Q: The target is a DUF3833 family protein from Sphingomonas: MRQIFATSALVALAGCTEVQLPATATASLDPIAFFTGSSHGDGQFHEVLSSPHGVQVDSSGRRLPDGGLLLTQRIAEEGKAPRTREWIMRPAGPGRFTGSLTEAVGPVELTVEGPRAEVRYAMKKGLKVTQELALQPDGMTVLNHLEVHKLGLRVAWLDETIRKERR

The starting antibody Fv, numbered sequentially along each chain, is: VH: EVQLVQSGAEVKKPGSSVKVSCKASGYTFTLEGFNWVRQAPGQGLEWMGEIDEFFGSTFYAQKFQGRVTITADKSTSTAYMELSSLRSEDTAVYYCARDDGFLSPGDFFFYWGQGTTVTVSS VL: DIQMTQSPSSLSASVGDRVTITCRISENSDLGLAWYQQKPGKAPKLLIYAAKNLVDGVPSRFSGSGSGTDFTLTISSLQPEDFATYYCQHAYDNRITFGQGTKLEIK

The predicted pose of the binder on its target:
Amino acid sequence: MRQIFATSALVALAGCTEVQLPATATASLDPIAFFTGSSHGDGQFHEVLSSPHGVQVDSSGRRLPDGGLLLTQRIAEEGKAPRTREWIMRPAGPGRFTGSLTEAVGPVELTVEGPRAEVRYAMKKGLKVTQELALQPDGMTVLNHLEVHKLGLRVAWLDETIRKERR
Amino acid sequence: EVQLVQSGAEVKKPGSSVKVSCKASGYTFTLEGFNWVRQAPGQGLEWMGEIDEFFGSTFYAQKFQGRVTITADKSTSTAYMELSSLRSEDTAVYYCARDDGFLSPGDFFFYWGQGTTVTVSS
Amino acid sequence: DIQMTQSPSSLSASVGDRVTITCRISENSDLGLAWYQQKPGKAPKLLIYAAKNLVDGVPSRFSGSGSGTDFTLTISSLQPEDFATYYCQHAYDNRITFGQGTKLEIK
């Protein structure tokens, strides 16, 4: 009965252990193109020792003459006064962008790898921020996972869905 | 809604100490500190110091170093500012203040307590 | 120590006037510069943070501008409720300092 065991069980288990992306090509994330125009984000913000709360982000991106982007954002956190945030990003080599951000101390760096991007910057008082962006198959949605660390400990994180608006 | 409620007015003699409380309600500020700012009669605003509630780290303005002690009680969401060796020039309104969120590049005081008048007289 | 100087220290103006108040600071304050309004007997109220960002609910006649060490608060058309004392603040790297204030009075 080695035939039944070796043929059906091993092939089925071995062949199903690694998930592959669909055969359709996944477009690379072009952060300038995606964020040009209007977009809306909905997310949940988490702090250690606190209950999570809702966050909404309305973004308006305008191209700059050098191929960069000025992204103006209005951030509404549940229970807090809304804030305006400004993000400027400019090309800095293949798949690389550098810029500034309202809350950032020093440069903001964005690196693209296929449909994903990583953002890194520092904030006041030794806070370190990372974001993982993932373009979804529809080409109109980006998932954003943001983490804040202090002294090597994760102290806050945000899970956000960003949808590009068609006009 | 976030509120900062301070303890009541105090009259003190020179050489004594005062301890002012500030209770936050509406949510927990684990990433933002409690700040203390004072204003003498007819004068401007003067930052005294800050405590990071989560890590317990304190930062004091040089002018107050050695006389001011800022503490916090996480279980009650209350900060305290104690000023020792009081003098007549310490007569002022004392405010607690906080920023609104972690996505701030600086300490921008969106929330203020109502103020506590401390009068130092003999 | 951070040095901050507001100009002017006092100002008389009429309803409808355009008013500018300046703040000069000894270090770069692009990310840490704020403007507050304070009326007598009241706690200060934040108007503008990080040099140019208007707090939600603050009238659009208020604006902030400038960079580096020189910053400006502008009120495009004064209203009766705008007569108050205005403070700039540097609020960066645990080195929080207020300007000396600008008293805006009705003419």
């Amino acid at each position: 009965m080695r035939q039944i065991f070796a043929t059906s069980a091993l092939v089925a288990l071995a062949g199903c252990t690694e998930v592959q992306l669909p055969a359709t090509a996944t477009a690379s994330l072009d952060p300038i193109a995606f964020f040009t125009g209007s977009s809306h984000g909905d997310g949940q913000f988490h702090e250690v020792l606190s209950s999570p709360h809702g966050v909404q982000v309305d973004s308006s991106g305008r191209r700059l003459p050098d191929g960069g982007l000025l992204l103006t954002q209005r951030i509404a956190e549940e229970g807090k006064a809304p804030r305006t945030r400004e993000w400027i990003m400019r090309p800095a080599g293949p798949g690389r962008f550098t810029g500034s951000l309202t809350e950032a101390v020093g440069p903001v760096e964005l690196t693209v790898e296929g449909p994903r991007a990583e953002v890194r910057y520092a904030m006041k008082k030794g806070l370190k921020v990372t974001q993982e962006l993932a373009l979804q198959p529809d080409g109109m949605t980006v998932l954003n996972h943001l983490e804040v660390h202090k002294l090597g400990l994760r102290v806050a994180w945000l899970d956000e869905t960003i949808r590009k608006e068609r006009r | 809604e976030v509120q900062l409620v301070q303890s009541g007015a105090e009259v003190k003699k020179p050489g004594s100490s005062v301890k002012v409380s500030c209770k936050a309600s509406g949510y927990t500020f684990t990433l933002e500190g409690f700040n203390w700012v004072r204003q003498a009669p007819g004068q401007g605003l003067e930052w005294m110091g800050e405590i990071d509630e989560f890590f317990g780290s304190t930062f004091y303005a040089q002018k107050f170093q050695g006389r001011v002690t800022i503490t916090a009680d996480k279980s009650t969401s209350t900060a305290y500012m104690e000023l020792s060796s009081l003098r007549s020039e310490d007569t002022a309104v004392y405010y607690c203040a906080r920023d609104d969120g972690f996505l701030s590049p600086g300490d921008f005081f969106f929330y203020w307590g109502q103020g506590t008048t401390v009068t130092v007289s003999s | 120590d951070i040095q901050m100087t507001q100009s002017p220290s006092s100002l008389s103006a009429s309803v409808g006037d355009r008013v500018t108040i300046t703040c000069r600071i000894s270090e770069n304050s692009d990310l840490g510069l704020a403007w507050y309004q304070q009326k007598p007997g009241k706690a200060p109220k934040l108007l503008i943070y990080a040099a140019k960002n208007l707090v939600d609910g603050v009238p659009s006649r208020f604006s902030g501008s400038g960079s580096g060490t020189d910053f400006t608060l502008t009120i495009s058309s004064l209203q009766p409720e705008d007569f108050a004392t205005y403070y700039c603040q540097h609020a960066y790297d645990n080195r929080i300092t207020f300007g000396q204030g600008t008293k805006l009075e009705i003419k």

A: Every structure and every change in binding here is a prediction, not a measurement.

Q: Heavy Glu50 forms a salt bridge with target Lys125, and heavy Asp107 with target Lys124 and Lys125. Does a variant with heavy p.Glu50Gln and p.Asp107Gln outperform the starting design?

A: No, it is predicted to underperform, so the start remains the reference, the best design so far. Heavy Gln50 hydrogen-bonds to target Lys125, and heavy Gln107 rests against target Lys124. Removing negative charge beside these lysines probably costs attraction.

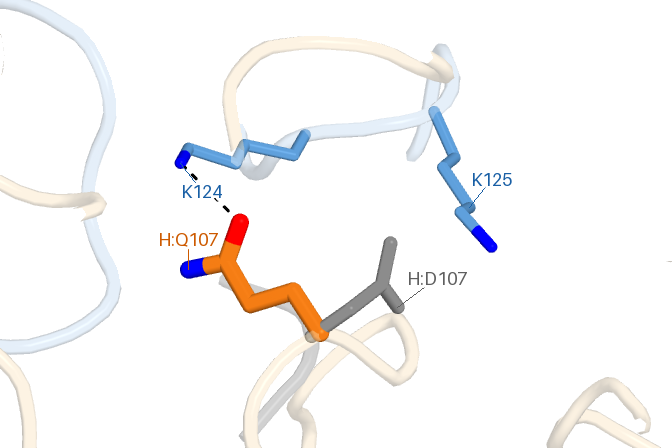
Heavy p.Asp107Gln beside target Lys124 and Lys125, with the old side chain gray, the new one orange and target residues blue. These views use one predicted model apiece and draw its polar contacts as dashes; some don't hold up in repeat predictions, and the text doesn't count them.

Q: Heavy Phe29 has no steady target contact, while heavy Phe102 lies against target Phe45, Met123 and Val148. How does heavy p.Phe29Tyr with p.Phe102Ile compare with the reference?

A: It outperforms the reference in predicted affinity and replaces it. Heavy Tyr29 meets target Lys80, and heavy Ile102 nestles among target Phe45, Leu127, Val148 and Ala156. A branched side chain may fit this hydrophobic patch better than a ring, though either substitution could be responsible.

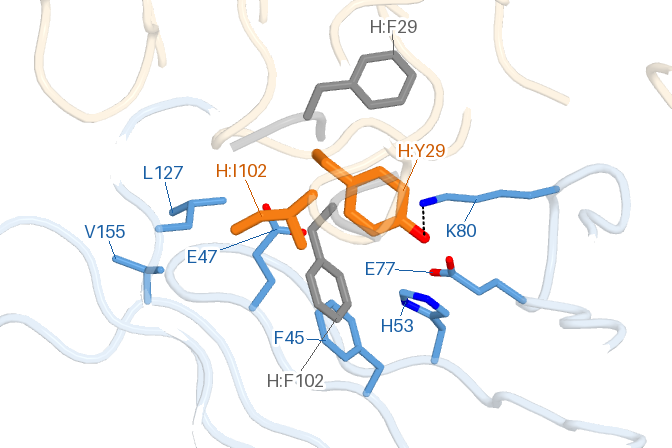
Heavy p.Phe102Ile and p.Phe29Tyr with target Phe45, Lys80 and Leu127.

Q: Will the target be bound less tightly after heavy p.Glu50Trp, which removes an acid paired with target Lys125?

A: No, about equally tightly in the prediction, and the reference stays. Heavy Trp50 leans on target Lys125. Either the salt bridge matters little or contact with the ring makes up for it.

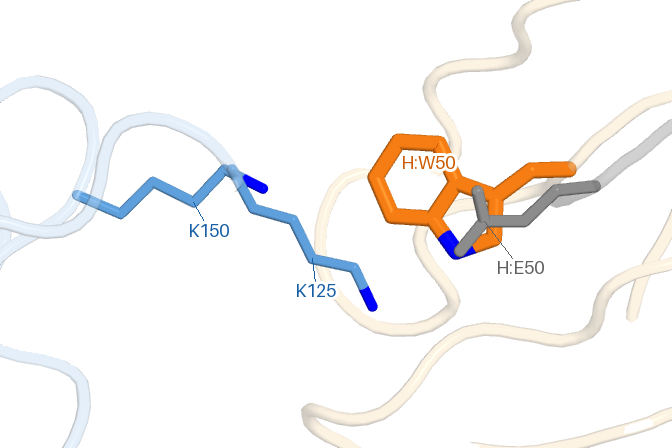
Heavy p.Glu50Trp with target Lys125 and Lys150.

Q: Heavy Asp100 touches target Lys80 and hydrogen-bonds to it through the backbone. Does heavy p.Asp100Tyr make binding tighter or looser?

A: Tighter, as modelled, and this variant becomes the reference. Heavy Tyr100 keeps those contacts, reaches target Glu77 and Arg83, and hydrogen-bonds to the backbone of target Ala81. The ring probably gives these long side chains a surface to lie against, and losing an acid near target Glu77 may also help.

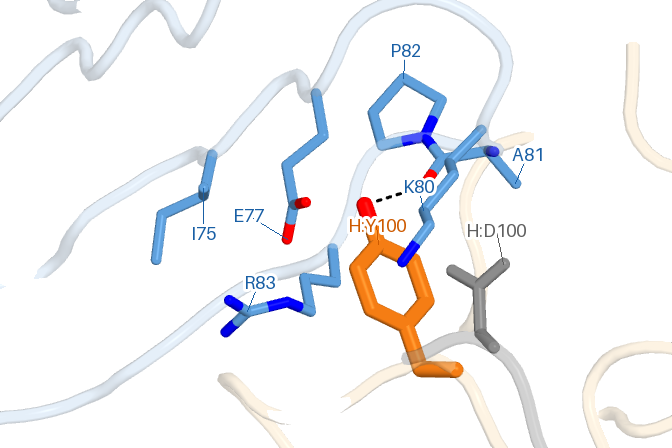
Heavy p.Asp100Tyr with target Glu77, Lys80, Ala81 and Arg83.

Q: Heavy Ser57 makes no steady contact, and heavy Ile102 now touches target Phe45, Leu127, Val148, Val155 and Ala156. Is binding impaired by heavy p.Ser57Glu with p.Ile102Phe?

A: Yes, predicted binding is impaired. Heavy Glu57 finds no partner. Heavy Phe102 meets target Phe45 and Leu158 and makes a backbone hydrogen bond to target Arg83, but loses the rest of the patch. A poorer fit there is the likely cause, although the added charge could contribute.

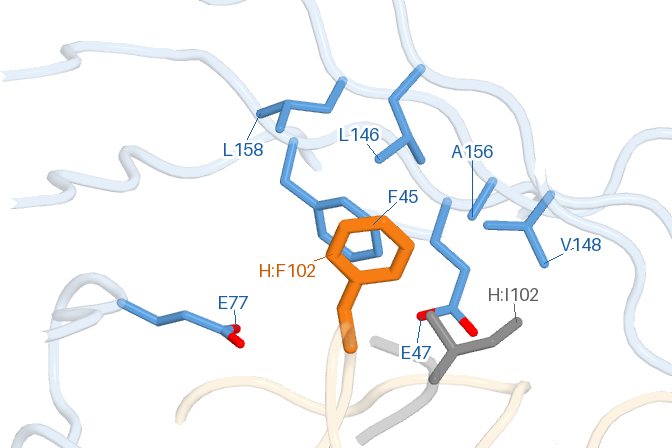
Heavy p.Ile102Phe with target Phe45, Val148, Ala156 and Leu158.

Q: Heavy Tyr29 touches target Lys80 and makes a backbone hydrogen bond to target Ser50, while heavy Ile102 occupies the hydrophobic patch. Does heavy p.Tyr29Lys with p.Ile102Ala outperform the reference?

A: No, it is computed to underperform. Heavy Lys29 only grazes target Ser50, and heavy Ala102 retains just target Phe45. Alanine seems too short to cover the patch, but both positions lose contacts.

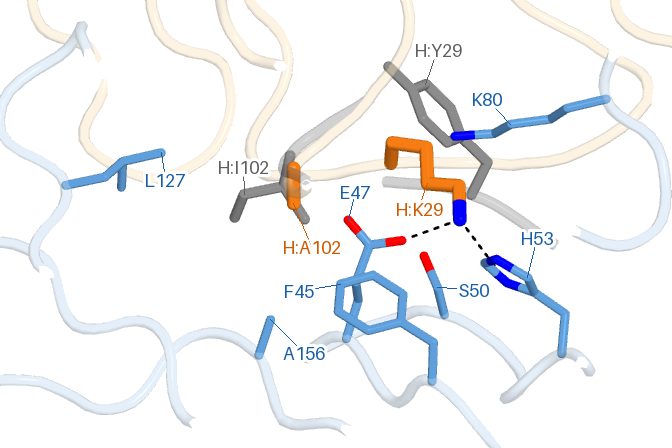
Heavy p.Ile102Ala and p.Tyr29Lys with target Phe45, Ser50, Lys80 and Leu127.

Q: Heavy Leu31 contacts target Glu47, Val48 and Val155. Light Asp56 forms a salt bridge with target Arg74 and touches target Pro82. How does heavy p.Leu31Met with light p.Asp56Leu compare?

A: Its predicted affinity falls short of the reference. Heavy Met31 gains a backbone hydrogen bond to target Glu47 but loses target Val48, and light Leu56 keeps only target Pro82. The missing salt bridge is a plausible cause, though its effect is not isolated.

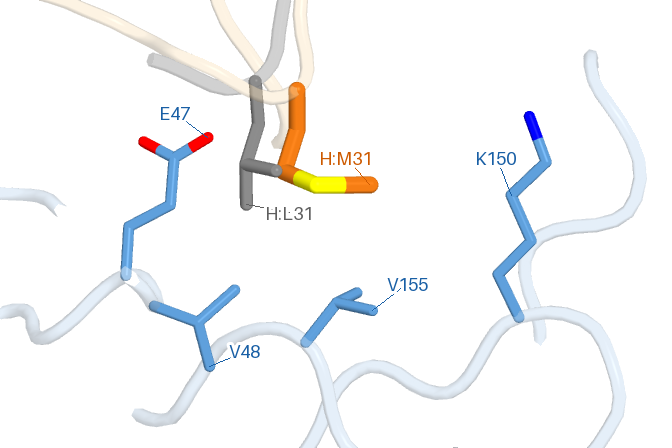
Heavy p.Leu31Met with target Glu47, Val48 and Val155.

Q: Heavy Pro105 sits against target Met123 and Leu127, and light Leu31 against target Lys124. Will the target be bound less tightly after heavy p.Pro105Ser and light p.Leu31Lys?

A: Yes, less tightly, by prediction. Heavy Ser105 touches target Glu103 instead, and light Lys31 hydrogen-bonds to the backbone of target Leu101 and Ala104. These contacts may not repay the loss of nonpolar surface and of proline's rigidity.

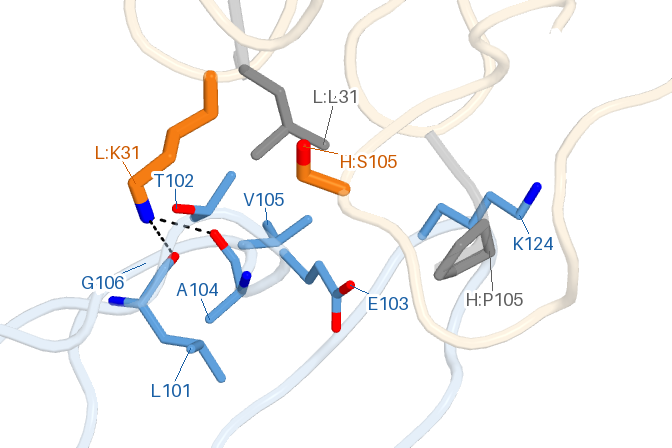
Light p.Leu31Lys and heavy p.Pro105Ser with target Leu101, Glu103, Ala104 and Lys124.

Q: Heavy Asp52 forms a salt bridge with target Lys150, and light Asn53 just brushes target Thr84 and Thr102. With heavy p.Asp52Glu and light p.Asn53Ile, is binding tighter or looser?

A: It is predicted to be tighter, making this the new reference. Heavy Glu52 keeps the salt bridge, and light Ile53 settles against both threonines. Isoleucine plausibly suits their methyl groups, though the longer acid may also contribute.

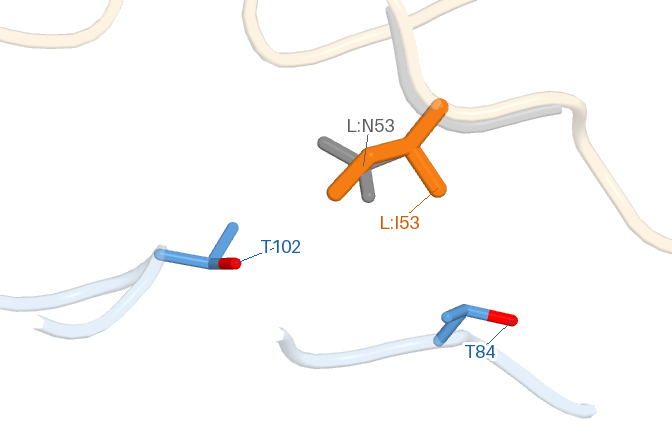
Light p.Asn53Ile with target Thr84 and Thr102.

Q: Heavy Asp107 pairs with target Lys125, while heavy Tyr111 skims target Lys80 and Ala81. Is binding impaired by heavy p.Asp107Ser with p.Tyr111Met?

A: Yes, modelled binding is impaired. Heavy Ser107 scarcely reaches target Lys125, and heavy Met111 has no steady contact. Heavy Pro105 also leaves target Met123 and Leu127, so the cost may combine a lost salt bridge with a shifted loop.

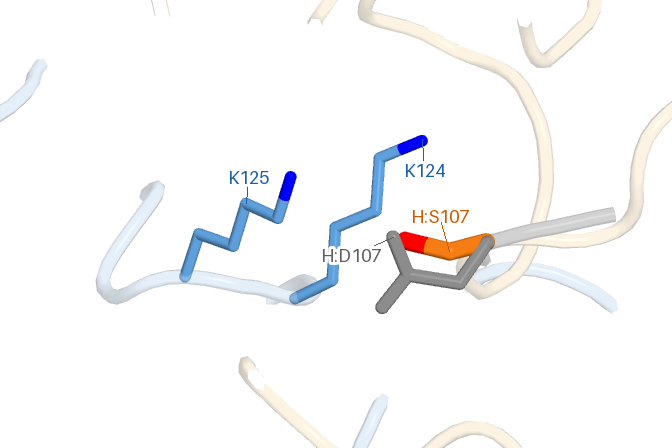
Heavy p.Asp107Ser with target Lys124 and Lys125.

Q: Light Ile96 has no lasting contact with the target. Does light p.Ile96Val outperform the reference?

A: No, they are predicted to perform alike, and the reference is kept. Light Val96 has no lasting contact either, which probably explains the tolerance, despite some shifting contacts elsewhere.

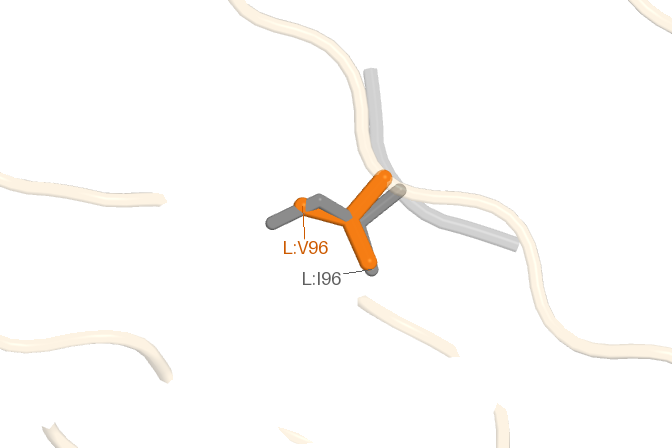
Light p.Ile96Val, with no target residue close enough to draw.

Q: Heavy Tyr100 engages target Glu77, Lys80, Ala81 and Arg83, and heavy Leu103 touches target Phe45. How does heavy p.Tyr100Arg with p.Leu103Phe compare?

A: It falls short of the reference in computed affinity. Heavy Phe103 spreads across target Phe45, Arg83, Glu103, Met123, Leu146 and Val148, but heavy Ile102 loses target Phe45. Heavy Arg100 hydrogen-bonds to the backbone of target Pro82 while placing positive charge beside target Arg83. Repulsion, crowding or both may outweigh the added contacts.

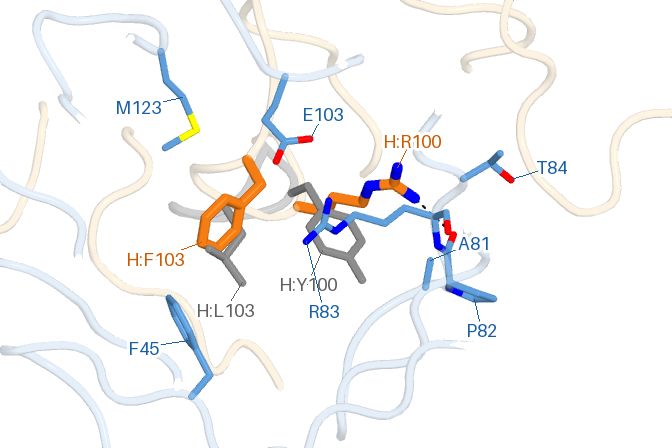
Heavy p.Tyr100Arg and p.Leu103Phe with target Phe45, Pro82, Arg83 and Met123.

Q: With heavy Tyr100 lying along target Lys80 and Arg83, and heavy Ile102 in the hydrophobic patch, will binding be less tight after heavy p.Tyr100Arg and p.Ile102Phe?

A: Yes, it is expected to be far less tight. Heavy Arg100 again sits near target Arg83 and loses target Glu77 and Ala81. Heavy Phe102 keeps target Phe45, Val148 and Ala156 but misses Leu127 and Val155. Charge repulsion and a poorer fit probably add up.

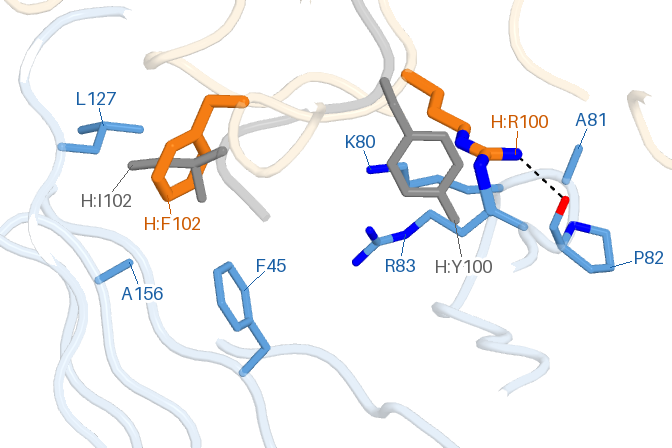
Heavy p.Ile102Phe and p.Tyr100Arg with target Phe45, Lys80, Arg83 and Ala156.

Q: Heavy Phe55 rests on target Lys150, and heavy Gly106 hardly reaches target Lys124. Does heavy p.Phe55Trp with p.Gly106Leu bind more tightly or more loosely?

A: Neither; it is predicted to bind about as well, so the reference stands. Heavy Trp55 adds contact with target Leu151, and heavy Leu106 makes a backbone hydrogen bond to target Lys124. The contacts do not explain why no gain follows.

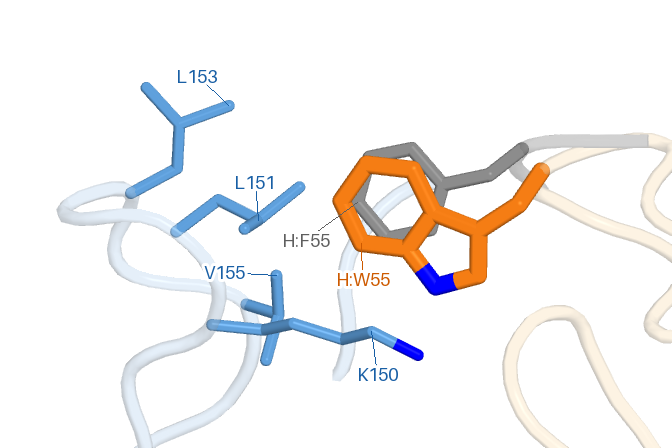
Heavy p.Phe55Trp with target Lys150 and Leu151.

Q: Which design is best overall?

A: The one carrying heavy p.Phe29Tyr, p.Asp52Glu, p.Asp100Tyr and p.Phe102Ile with light p.Asn53Ile. It is predicted to bind far better than the start, and its interface is modelled with confidence.

Its sequence is: VH: EVQLVQSGAEVKKPGSSVKVSCKASGYTYTLEGFNWVRQAPGQGLEWMGEIEEFFGSTFYAQKFQGRVTITADKSTSTAYMELSSLRSEDTAVYYCARDYGILSPGDFFFYWGQGTTVTVSS VL: DIQMTQSPSSLSASVGDRVTITCRISENSDLGLAWYQQKPGKAPKLLIYAAKILVDGVPSRFSGSGSGTDFTLTISSLQPEDFATYYCQHAYDNRITFGQGTKLEIK

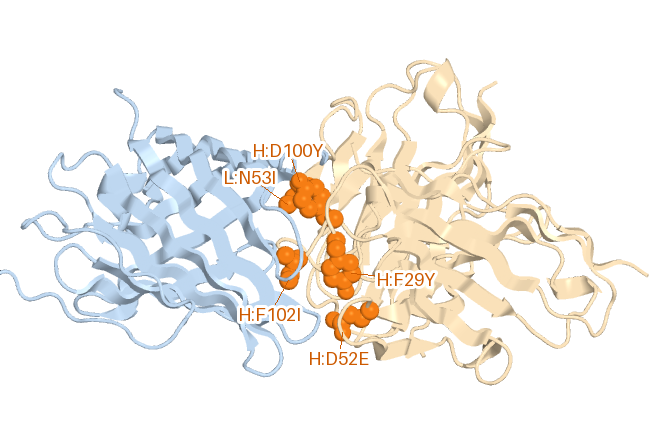
The whole final complex, with the target pale blue, the binder pale orange and side chains that differ from the start as orange spheres.

Q: What does this target want from a binder?

A: The predictions favor an interface centred on the third heavy-chain binding loop. Tyrosine suits heavy position 100, against target Glu77, Lys80 and Arg83, and is the only gain traced to a single substitution. Isoleucine appears to suit heavy 102, on the hydrophobic patch around target Phe45, with heavy Leu103 and Pro105 alongside.

Around that core, they favor acids facing the target's basic residues: heavy Asp107 at target Lys125, heavy Glu52 at target Lys150 and light Asp56 at target Arg74. They also favor tyrosine at heavy 29 and a nonpolar side chain at light 53, against target Thr84 and Thr102. All of these preferences are inferred from paired substitutions.

With the same caution, the predictions argue against arginine at heavy 100, phenylalanine or alanine at heavy 102, and removing the charge at heavy 107 or light 56. Extra bulk alone brings no assured benefit, as the tryptophan variants at heavy 50 and 55 suggest.